The hard part of this site is that grease and charge sit side by side. W77, I79, F83, Y97, Y98 and L100 offer broad hydrophobic and aromatic surface, but E70 and D81 are acidic, H68 and H88 are polar, and N32 sits in a loop whose backbone can hydrogen-bond. A binder has to cover the first group without stranding the charges of the second.

The target is the ribosomal silencing factor RsfS, a protein that keeps the two ribosomal subunits from joining. The binder is an antibody Fv, numbered sequentially along each chain. All structures here are computed models, and the binding outcomes are likewise estimates from predicted interfaces, not measurements.

Target sequence: MESLQFAKLISELTKIKKAYNIKIIDLKNVSNIADYFVICSADSDRQVKAIADEVDKNLIERGIKCFHREGYETLNWIIMDYFDVVLHIFRAESRNYYNLEKLWGDAPTINIPDN

Starting antibody, heavy chain then light chain: VH: EVQLQQSGAELVRPGASVKLSCTASGFTIIQYGMHWVKQRPEQGLEWIGRIILVFGSTEYDPSFQGKATITADTSSNTAYLELSSLTSEDTAVYYCTRGLSLFSNAMDYWGQGTSVTVSS VL: DIQMTQSPASLSASVGETVTITCRASGNIRNLLAWYQQKQGKSPQLLVYNADNLADGVPSRFSGSGSGTQYSLKINSLQPEDFGSYYCQHTYFRLPSTFGGGTKLEVK

The predicted pose of the binder on its target:
């Protein structure tokens, strides 16, 4: 699966547990960390966890394992690393505080519609 | 100005533990990964591990599992390295470093180093 | 785990010569590689990050290159202050980091 198609799939999977403000950041010409970041927001710890668990479950069913996960113990900002694509699940206030999007403010972005 | 100020030299007995400190100024440690690096006399650099406070996580080189414990205190902007069950192999200089970003282990600032000597 | 193999272990050269130090990773590290200089009795200092980005204040006679598993540090026209030890490091955050074994650069 091409990495943009994978980023879009992950974006759609986050919607199952009602992630919102979903953005894809294209890092291919800006950083060697990954091809894309997928960034989304949630309103509670339970919702952050539910989004992470649902994405993990669906990708495991497709034979895709998460390489690295951070923040699952705190539920303010979860990172799910799929090598070419990295998913970031934020509590809304944490997203504003860390302002990850500004770090790559010149990178191309795609806004994914809710629902 | 970014600085990492490490605690002073330690002379310790085998079997004891030691806790080293690294106080940061010019930045807030919660925004970075903080790393520890070992260098034995006339030897190369060994990565011990790192702490990332925003995620509440630590990572260690497998050879330091059970030997090293990395902690930090955001209120004092200080990272710590505890070494347990000291042996002569632990005699080294220990560096505290700042990671370039949360997504890079490159080390853009280094402390002055703390000498630990383990002798009977 | 990614292991770094650095060569040569030692190198003698004269002021004005151009030297190259190499580092091989046991797997693809996507150019996430740093180079450090350590002068005798001092802390290491970052020279290069992401394989080919010069750190602030580093003279342009230093350059990094490479991709995949093979990387190099080149020092054009050696100056007296360039003698010391050099280390590579893979810098990918999702893995435990490792240093190469080092290269001691000595005056001939």
């Amino acid at each position: 699966m091409e990495s943009l198609q994978f980023a879009k799939l992950i974006s759609e999977l986050t919607k199952i547990k009602k992630a919102y403000n979903i953005k894809i950041i294209d890092l291919k010409n800006v950083s060697n960390i990954a091809d894309y970041f997928v960034i989304c927001s949630a309103d509670s710890d339970r919702q952050v966890k539910a989004i992470a668990d649902e994405v993990d479950k669906n990708l495991i069913e497709r034979g895709i394992k998460c390489f690295h996960r951070e923040g699952y113990e705190t539920l303010n900002w979860i990172i799910m690393d799929y090598f070419d694509v990295v998913l970031h699940i934020f509590r809304a206030e944490s997203r504003n505080y860390y302002n990850l999007e500004k770090l790559w403010g010149d990178a191309p972005t795609i806004n994914i519609p809710d629902n | 100005e970014v600085q990492l100020q490490q605690s002073g030299a330690e002379l310790v007995r085998p079997g004891a533990s030691v806790k080293l400190s690294c106080t940061a100024s010019g930045f807030t440690i919660i925004q970075y990964g903080m790393h520890w690096v070992k260098q034995r006399p006339e030897q190369g650099l060994e990565w011990i591990g790192r702490i990332i406070l925003v995620f509440g996580s630590t990572e260690y080189d497998p050879s330091f599992q059970g030997k090293a414990t990395i902690t930090a205190d955001t209120s004092s902007n200080t990272a710590y390295l505890e070494l347990s069950s000291l042996t002569s192999e632990d005699t080294a200089v220990y560096y505290c470093t700042r990671g370039l970003s949360l997504f890079s282990n490159a080390m853009d600032y280094w402390g002055q180093g703390t000498s630990v000597t383990v002798s009977s | 785990d990614i292991q770094m193999t650095q060569s040569p272990a030692s190198l003698s050269a004269s002021v004005g010569e151009t030297v190259t130090i190499t580092c091989r990773a046991s797997g693809n590290i996507r150019n996430l590689l740093a180079w450090y200089q350590q002068k005798q009795g001092k802390s290491p200092q970052l020279l290069v990050y992401n394989a080919d980005n010069l750190a602030d204040g580093v003279p342009s006679r230093f350059s990094g290159s490479g991709s995949g598993t093979q990387y190099s540090l080149k020092i054009n026209s050696l100056q007296p202050e360039d003698f010391g030890s050099y280390y590579c490091q893979h810098t990918y955050f999702r893995l435990p980091s490792t240093f190469g074994g080092g290269t001691k650069l000595e005056v001939k």

In the starting model, heavy-chain V54, F55, L102 and F103 covered the greasy surface around target W77, while heavy-chain S57 hydrogen-bonded to E70. On the light chain, R30 and Y92 packed against F83, L32 packed against N32, and R94 formed a salt bridge with D81. This was the first reference; each round below was compared with the best design up to that point.

### Round 1: heavy-chain position 55

The substitution was F to Y at position 55 in CDR-H2, and it came out behind in the prediction, so the reference stayed. The original phenylalanine packed against target E70, W77 and I79. The tyrosine could not be placed reliably in the model. A likely reason is that the added hydroxyl brings polarity into a largely greasy contact.

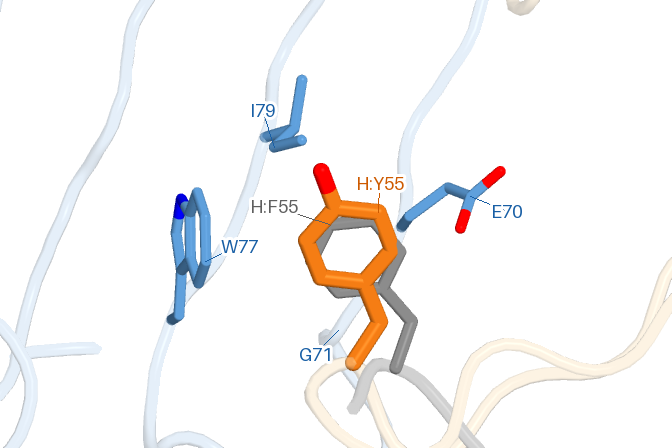
Heavy-chain F55Y, old side chain gray and new one orange, with target residues E70, G71, W77 and I79 in blue. Dashes in these pictures mark polar contacts in a single prediction; the text counts only contacts that most of the models share.

### Round 2: light-chain position 31

N to Y at position 31 in CDR-L1 was predicted to be harmful, and the reference was kept. The asparagine had only grazed target N32, so little contact was at stake. The model gave no dependable position for the tyrosine; perhaps its bulk was hard to fit beside a small polar residue.

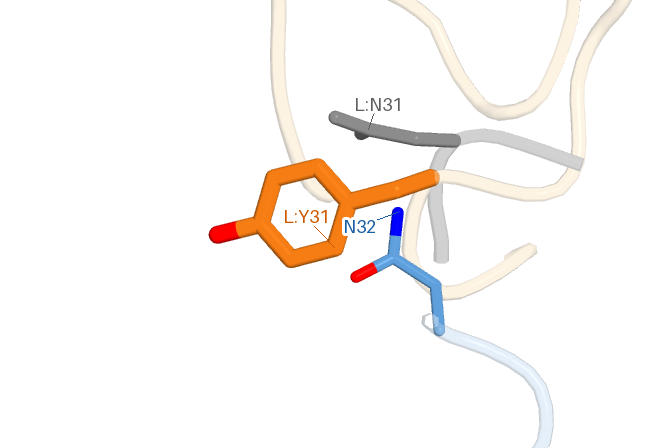
Light-chain N31Y beside target residue N32.

### Round 3: light-chain position 31 again

With N to V at the same position, predicted affinity was essentially unchanged, and the reference stayed as it was. Valine packed against target N32 more firmly than asparagine had, but the backbone hydrogen bond from light-chain R30 to N32 disappeared. The gain and the loss may have roughly cancelled.

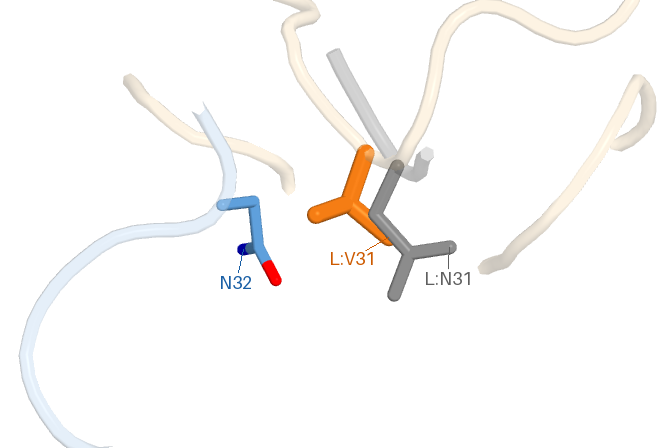
Light-chain N31V beside target residue N32.

### Round 4: light-chain position 92

Y to D at position 92 in CDR-L3 brought a large predicted gain and became the new reference. The contacts don't account for it. Tyrosine had packed against target F83, whereas aspartate made only a marginal contact with I33. On paper, an aromatic contact was given up for a charge that found no partner.

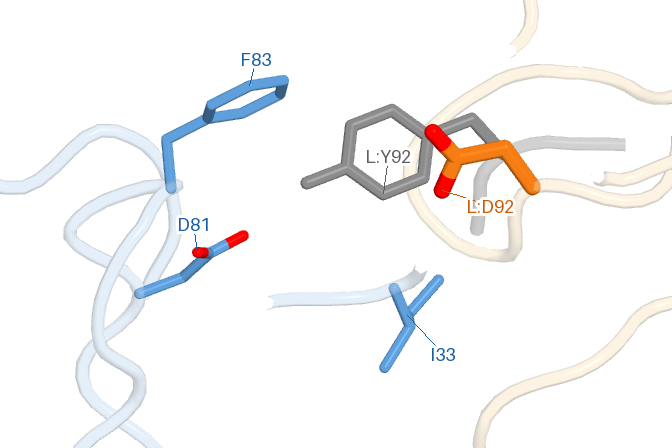
Light-chain Y92D near target residues I33, D81 and F83.

### Round 5: heavy-chain position 29, light-chain position 95

Two substitutions arrived together, I to S at heavy-chain position 29 and L to P at light-chain position 95. The pair came out ahead in the prediction and was carried forward. Position 29 had no steady target contact before or after. The new proline packed against target H68, where leucine had touched nothing consistently. Heavy-chain E59 also moved close to E70, an unfavorable pairing of like charges. The added H68 contact may have helped, but the two changes were never separated.

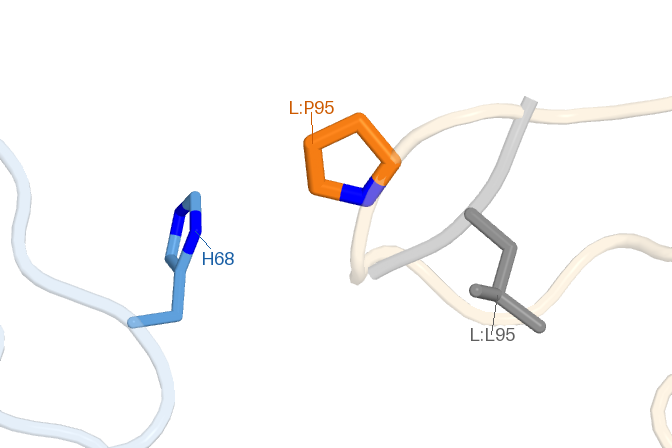
Light-chain L95P beside target residue H68.

### Round 6: light-chain position 94

R to L at position 94 in CDR-L3 was predicted to be strongly harmful, and the reference held. In the reference, the arginine formed a salt bridge with target D81, its side chain hydrogen-bonded to the backbone of I33 and F83, and it packed against F67, D81 and F83. Leucine has no charge to offer D81 and cannot make those hydrogen bonds, which probably explains the loss. Its own position was not reliably modelled.

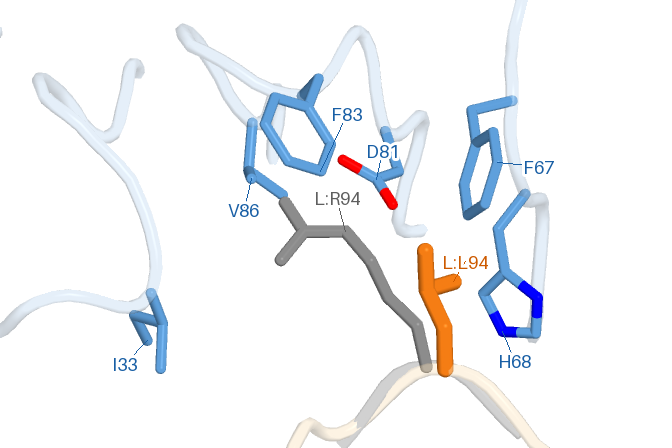
Light-chain R94L, laid onto the earlier design's pose, with target residues I33, F67, H68, D81, F83 and V86.

### Round 7: heavy-chain position 52, light-chain positions 31, 32 and 93

This round combined heavy-chain I to V at 52 with light-chain N to R at 31, L to V at 32 and F to L at 93. A large predicted loss followed, and the reference was unchanged. L32 and F93 had both packed against target I33; their smaller replacements did not. R31 did pack against N32, and light-chain R30 shifted its hydrogen bonding from N32 to F83. Reduced hydrophobic cover over I33 is a plausible cause, though no single substitution can be blamed.

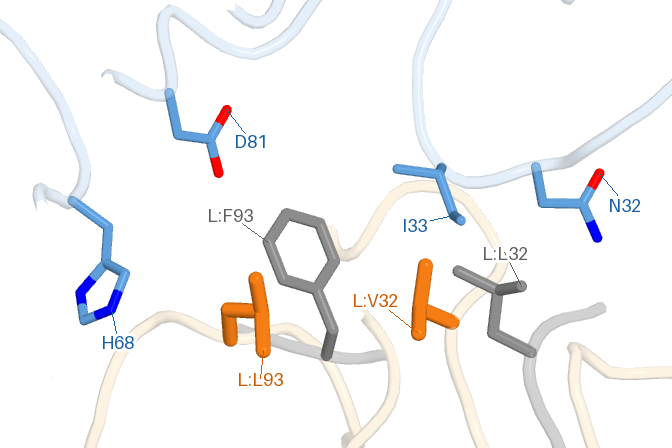
Light-chain L32V and F93L near target residues N32, I33, H68 and D81.

### Round 8: heavy-chain position 104, light-chain position 94

Here S to K at heavy-chain position 104 was paired with R to L at light-chain position 94. Predicted affinity decreased sharply, so the reference remained. S104 had made no steady target contact, while R94 held the salt bridge to D81. Neither new side chain was placed with confidence. Losing the arginine's charge fits the result, but the lysine's share is unclear from this pair.

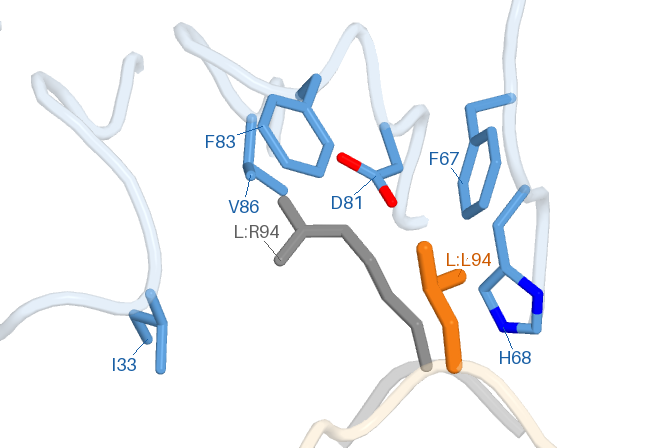
Light-chain R94L, laid onto the earlier design's pose, with target residues I33, F67, H68, D81, F83 and V86.

### Round 9: heavy-chain position 56, light-chain position 94

G to P at heavy-chain position 56 came with R to N at light-chain position 94, and the pair fell far behind in the prediction. The reference stood. G56 had only brushed target T74. Asparagine is polar but uncharged, so it could not replace the salt bridge to D81, a likely contributor. Neither replacement had a trustworthy modelled position.

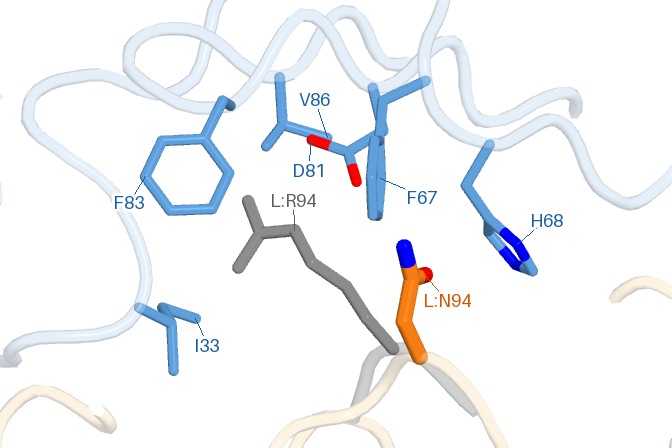
Light-chain R94N, laid onto the earlier design's pose, with target residues I33, F67, H68, D81, F83 and V86.

### Round 10: heavy-chain position 31, light-chain position 94

The substitutions were Q to V at heavy-chain position 31 and R to E at light-chain position 94. Together they are expected to hurt binding badly, and the reference did not change. Q31 had made slight contact with target Y97 and Y98. At position 94, glutamate would put a negative charge where arginine had faced the negative D81, so repulsion is a reasonable suspicion. Both new residues were poorly resolved in the model.

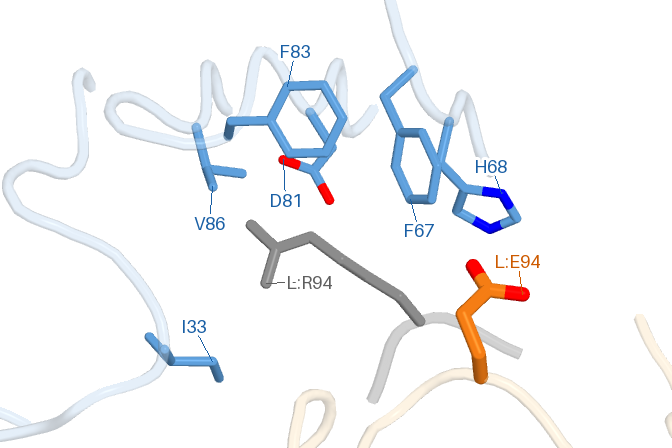
Light-chain R94E with target residues I33, F67, H68, D81, F83 and V86.

### Round 11: heavy-chain position 54, light-chain position 95

V to L at heavy-chain position 54 was joined by P to Q at light-chain position 95. The combination came out behind in the prediction, leaving the reference in place. Leucine kept the valine's packing against target W77 and Y98, but glutamine lost the proline's contact with H68. The E59–E70 like-charge approach also vanished, which did not rescue the design. The lost H68 contact may matter, though the pair was not split.

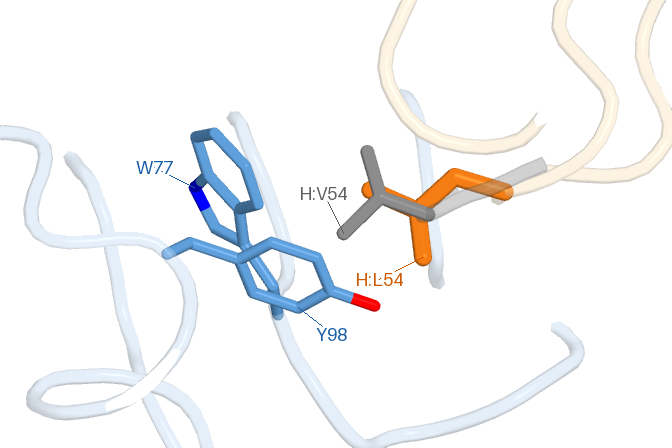
Heavy-chain V54L against target residues W77 and Y98.

### Round 12: heavy-chain positions 55, 59 and 102, light-chain position 94

Four substitutions were made: heavy-chain F to H at 55, E to S at 59 and L to Y at 102, plus light-chain R to L at 94. The predicted loss was large, and the reference was retained. F55 had packed against target E70, W77 and I79, L102 against W77, and R94 had paired with D81. None of the replacements was reliably placed. Loss of both greasy packing and the salt bridge would fit, but the shares cannot be divided.

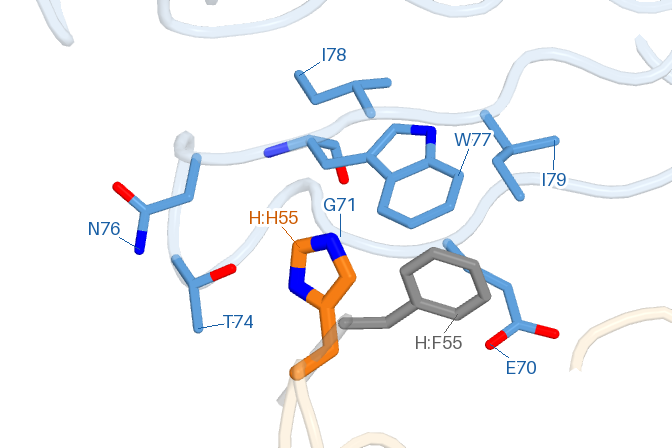
Heavy-chain F55H, laid onto the earlier design's pose, with target residues E70, G71, T74, N76, W77, I78 and I79.

### Round 13: heavy-chain position 104

S to K at position 104 in CDR-H3, this time alone, was predicted to be severely harmful; the reference stayed. The contacts offer no good explanation. Neither serine nor lysine touched the target steadily, and light-chain R30 even gained a salt bridge with target D35.

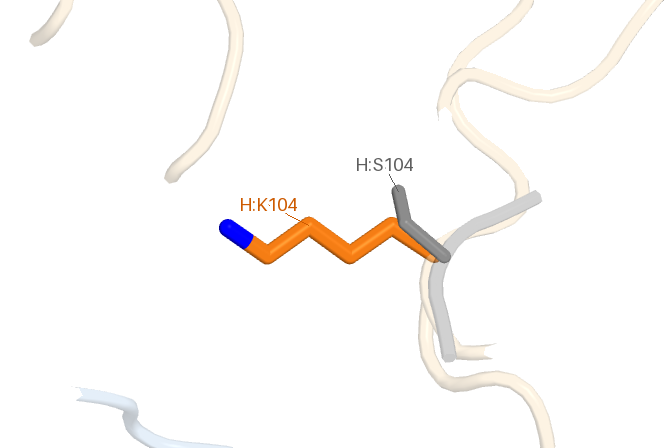
Heavy-chain S104K, with no target residue close enough to be drawn.

### Round 14: heavy-chain positions 29, 31 and 108, light-chain position 95

This set held heavy-chain S to I at 29, Q to F at 31 and D to L at 108, with light-chain P to L at 95. It was a predicted loss, and the reference was kept. F31 packed against target Y97 and Y98 more fully than glutamine had, yet that did not carry the design. L95 lost the proline's contact with H68, while positions 29 and 108 touched nothing steadily. Which change did the damage remains open.

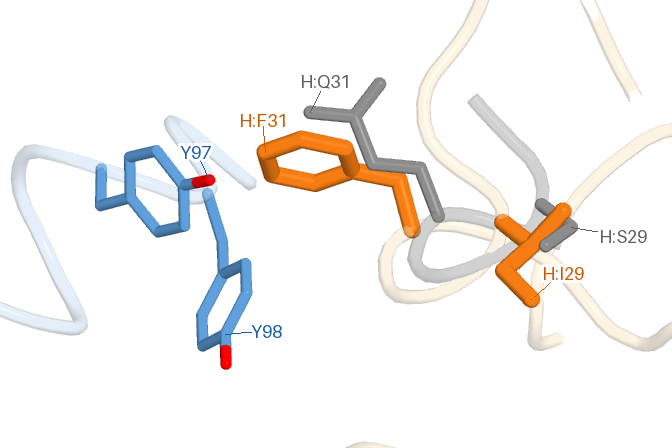
Heavy-chain Q31F and S29I near target residues Y97 and Y98.

### Round 15: heavy-chain positions 30, 59 and 104, light-chain position 95

The heavy chain took I to P at 30, E to D at 59 and S to K at 104, and the light chain P to V at 95. This combination is expected to help, and it became the new reference. P30 packed against target Y98, and Q31 now packed against W77. K104 packed against L103 and W104, and its side chain hydrogen-bonded to the backbone of L103. D59, one carbon shorter than glutamate, no longer sat near E70. These gains plausibly outweighed the lost contacts of L102 with W77, F103 with I33 and position 95 with H68, but no substitution was isolated.

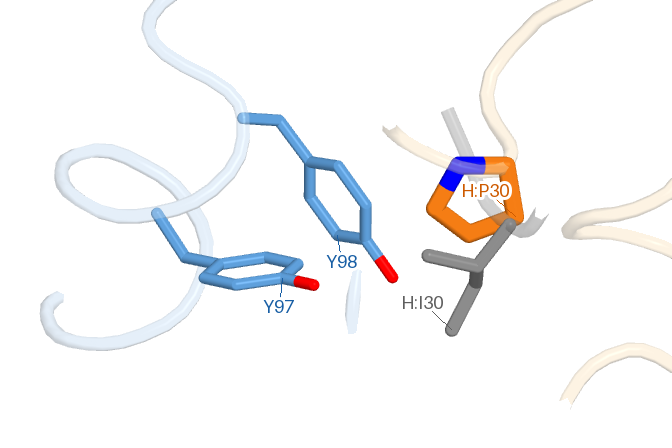
Heavy-chain I30P near target residues Y97 and Y98.

### The best design and what this target wants

The round 15 design was the overall best, with a large predicted gain over the start. It carried heavy-chain I29S, I30P, E59D and S104K, and light-chain Y92D and L95V.

Final antibody, heavy chain then light chain: VH: EVQLQQSGAELVRPGASVKLSCTASGFTSPQYGMHWVKQRPEQGLEWIGRIILVFGSTDYDPSFQGKATITADTSSNTAYLELSSLTSEDTAVYYCTRGLSLFKNAMDYWGQGTSVTVSS VL: DIQMTQSPASLSASVGETVTITCRASGNIRNLLAWYQQKQGKSPQLLVYNADNLADGVPSRFSGSGSGTQYSLKINSLQPEDFGSYYCQHTDFRVPSTFGGGTKLEVK

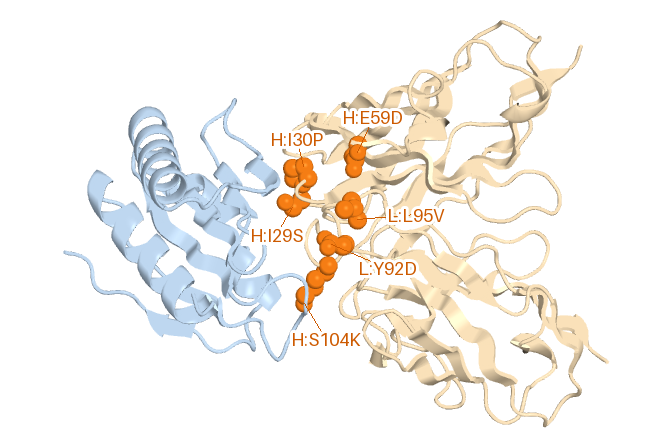
The whole final complex, target pale blue and binder pale orange, with the side chains that differ from the start as orange spheres.

The predictions most clearly favor arginine at light-chain position 94, where target D81 wants a positive charge and the backbone of I33 and F83 accepts hydrogen bonds. Leucine alone failed badly there, and every set containing leucine, asparagine or glutamate did too.

Heavy-chain position 55 favors phenylalanine over W77 and I79. Tyrosine alone was worse, and histidine appeared only in a failing set. Valine at heavy-chain 54 and F103 complete that greasy face, with S57 hydrogen-bonding to E70. On the light chain, keeping L32 and F93 against I33 looks prudent, though their smaller replacements were tested only together.

Light-chain position 92 favors aspartate over tyrosine, for reasons the contacts don't show. Position 31 on that chain tolerated valine but not tyrosine. Light-chain position 95 gives no simple rule: proline and valine each appeared in a winning set, so contact with H68 seems useful at most, not essential.

Heavy-chain K104 needs the most caution. It was harmful alone but part of the best design, so its value seems to depend on its neighbors. Above all, the predictions advise against removing the positive charge facing D81 or putting polar groups into the packing over W77.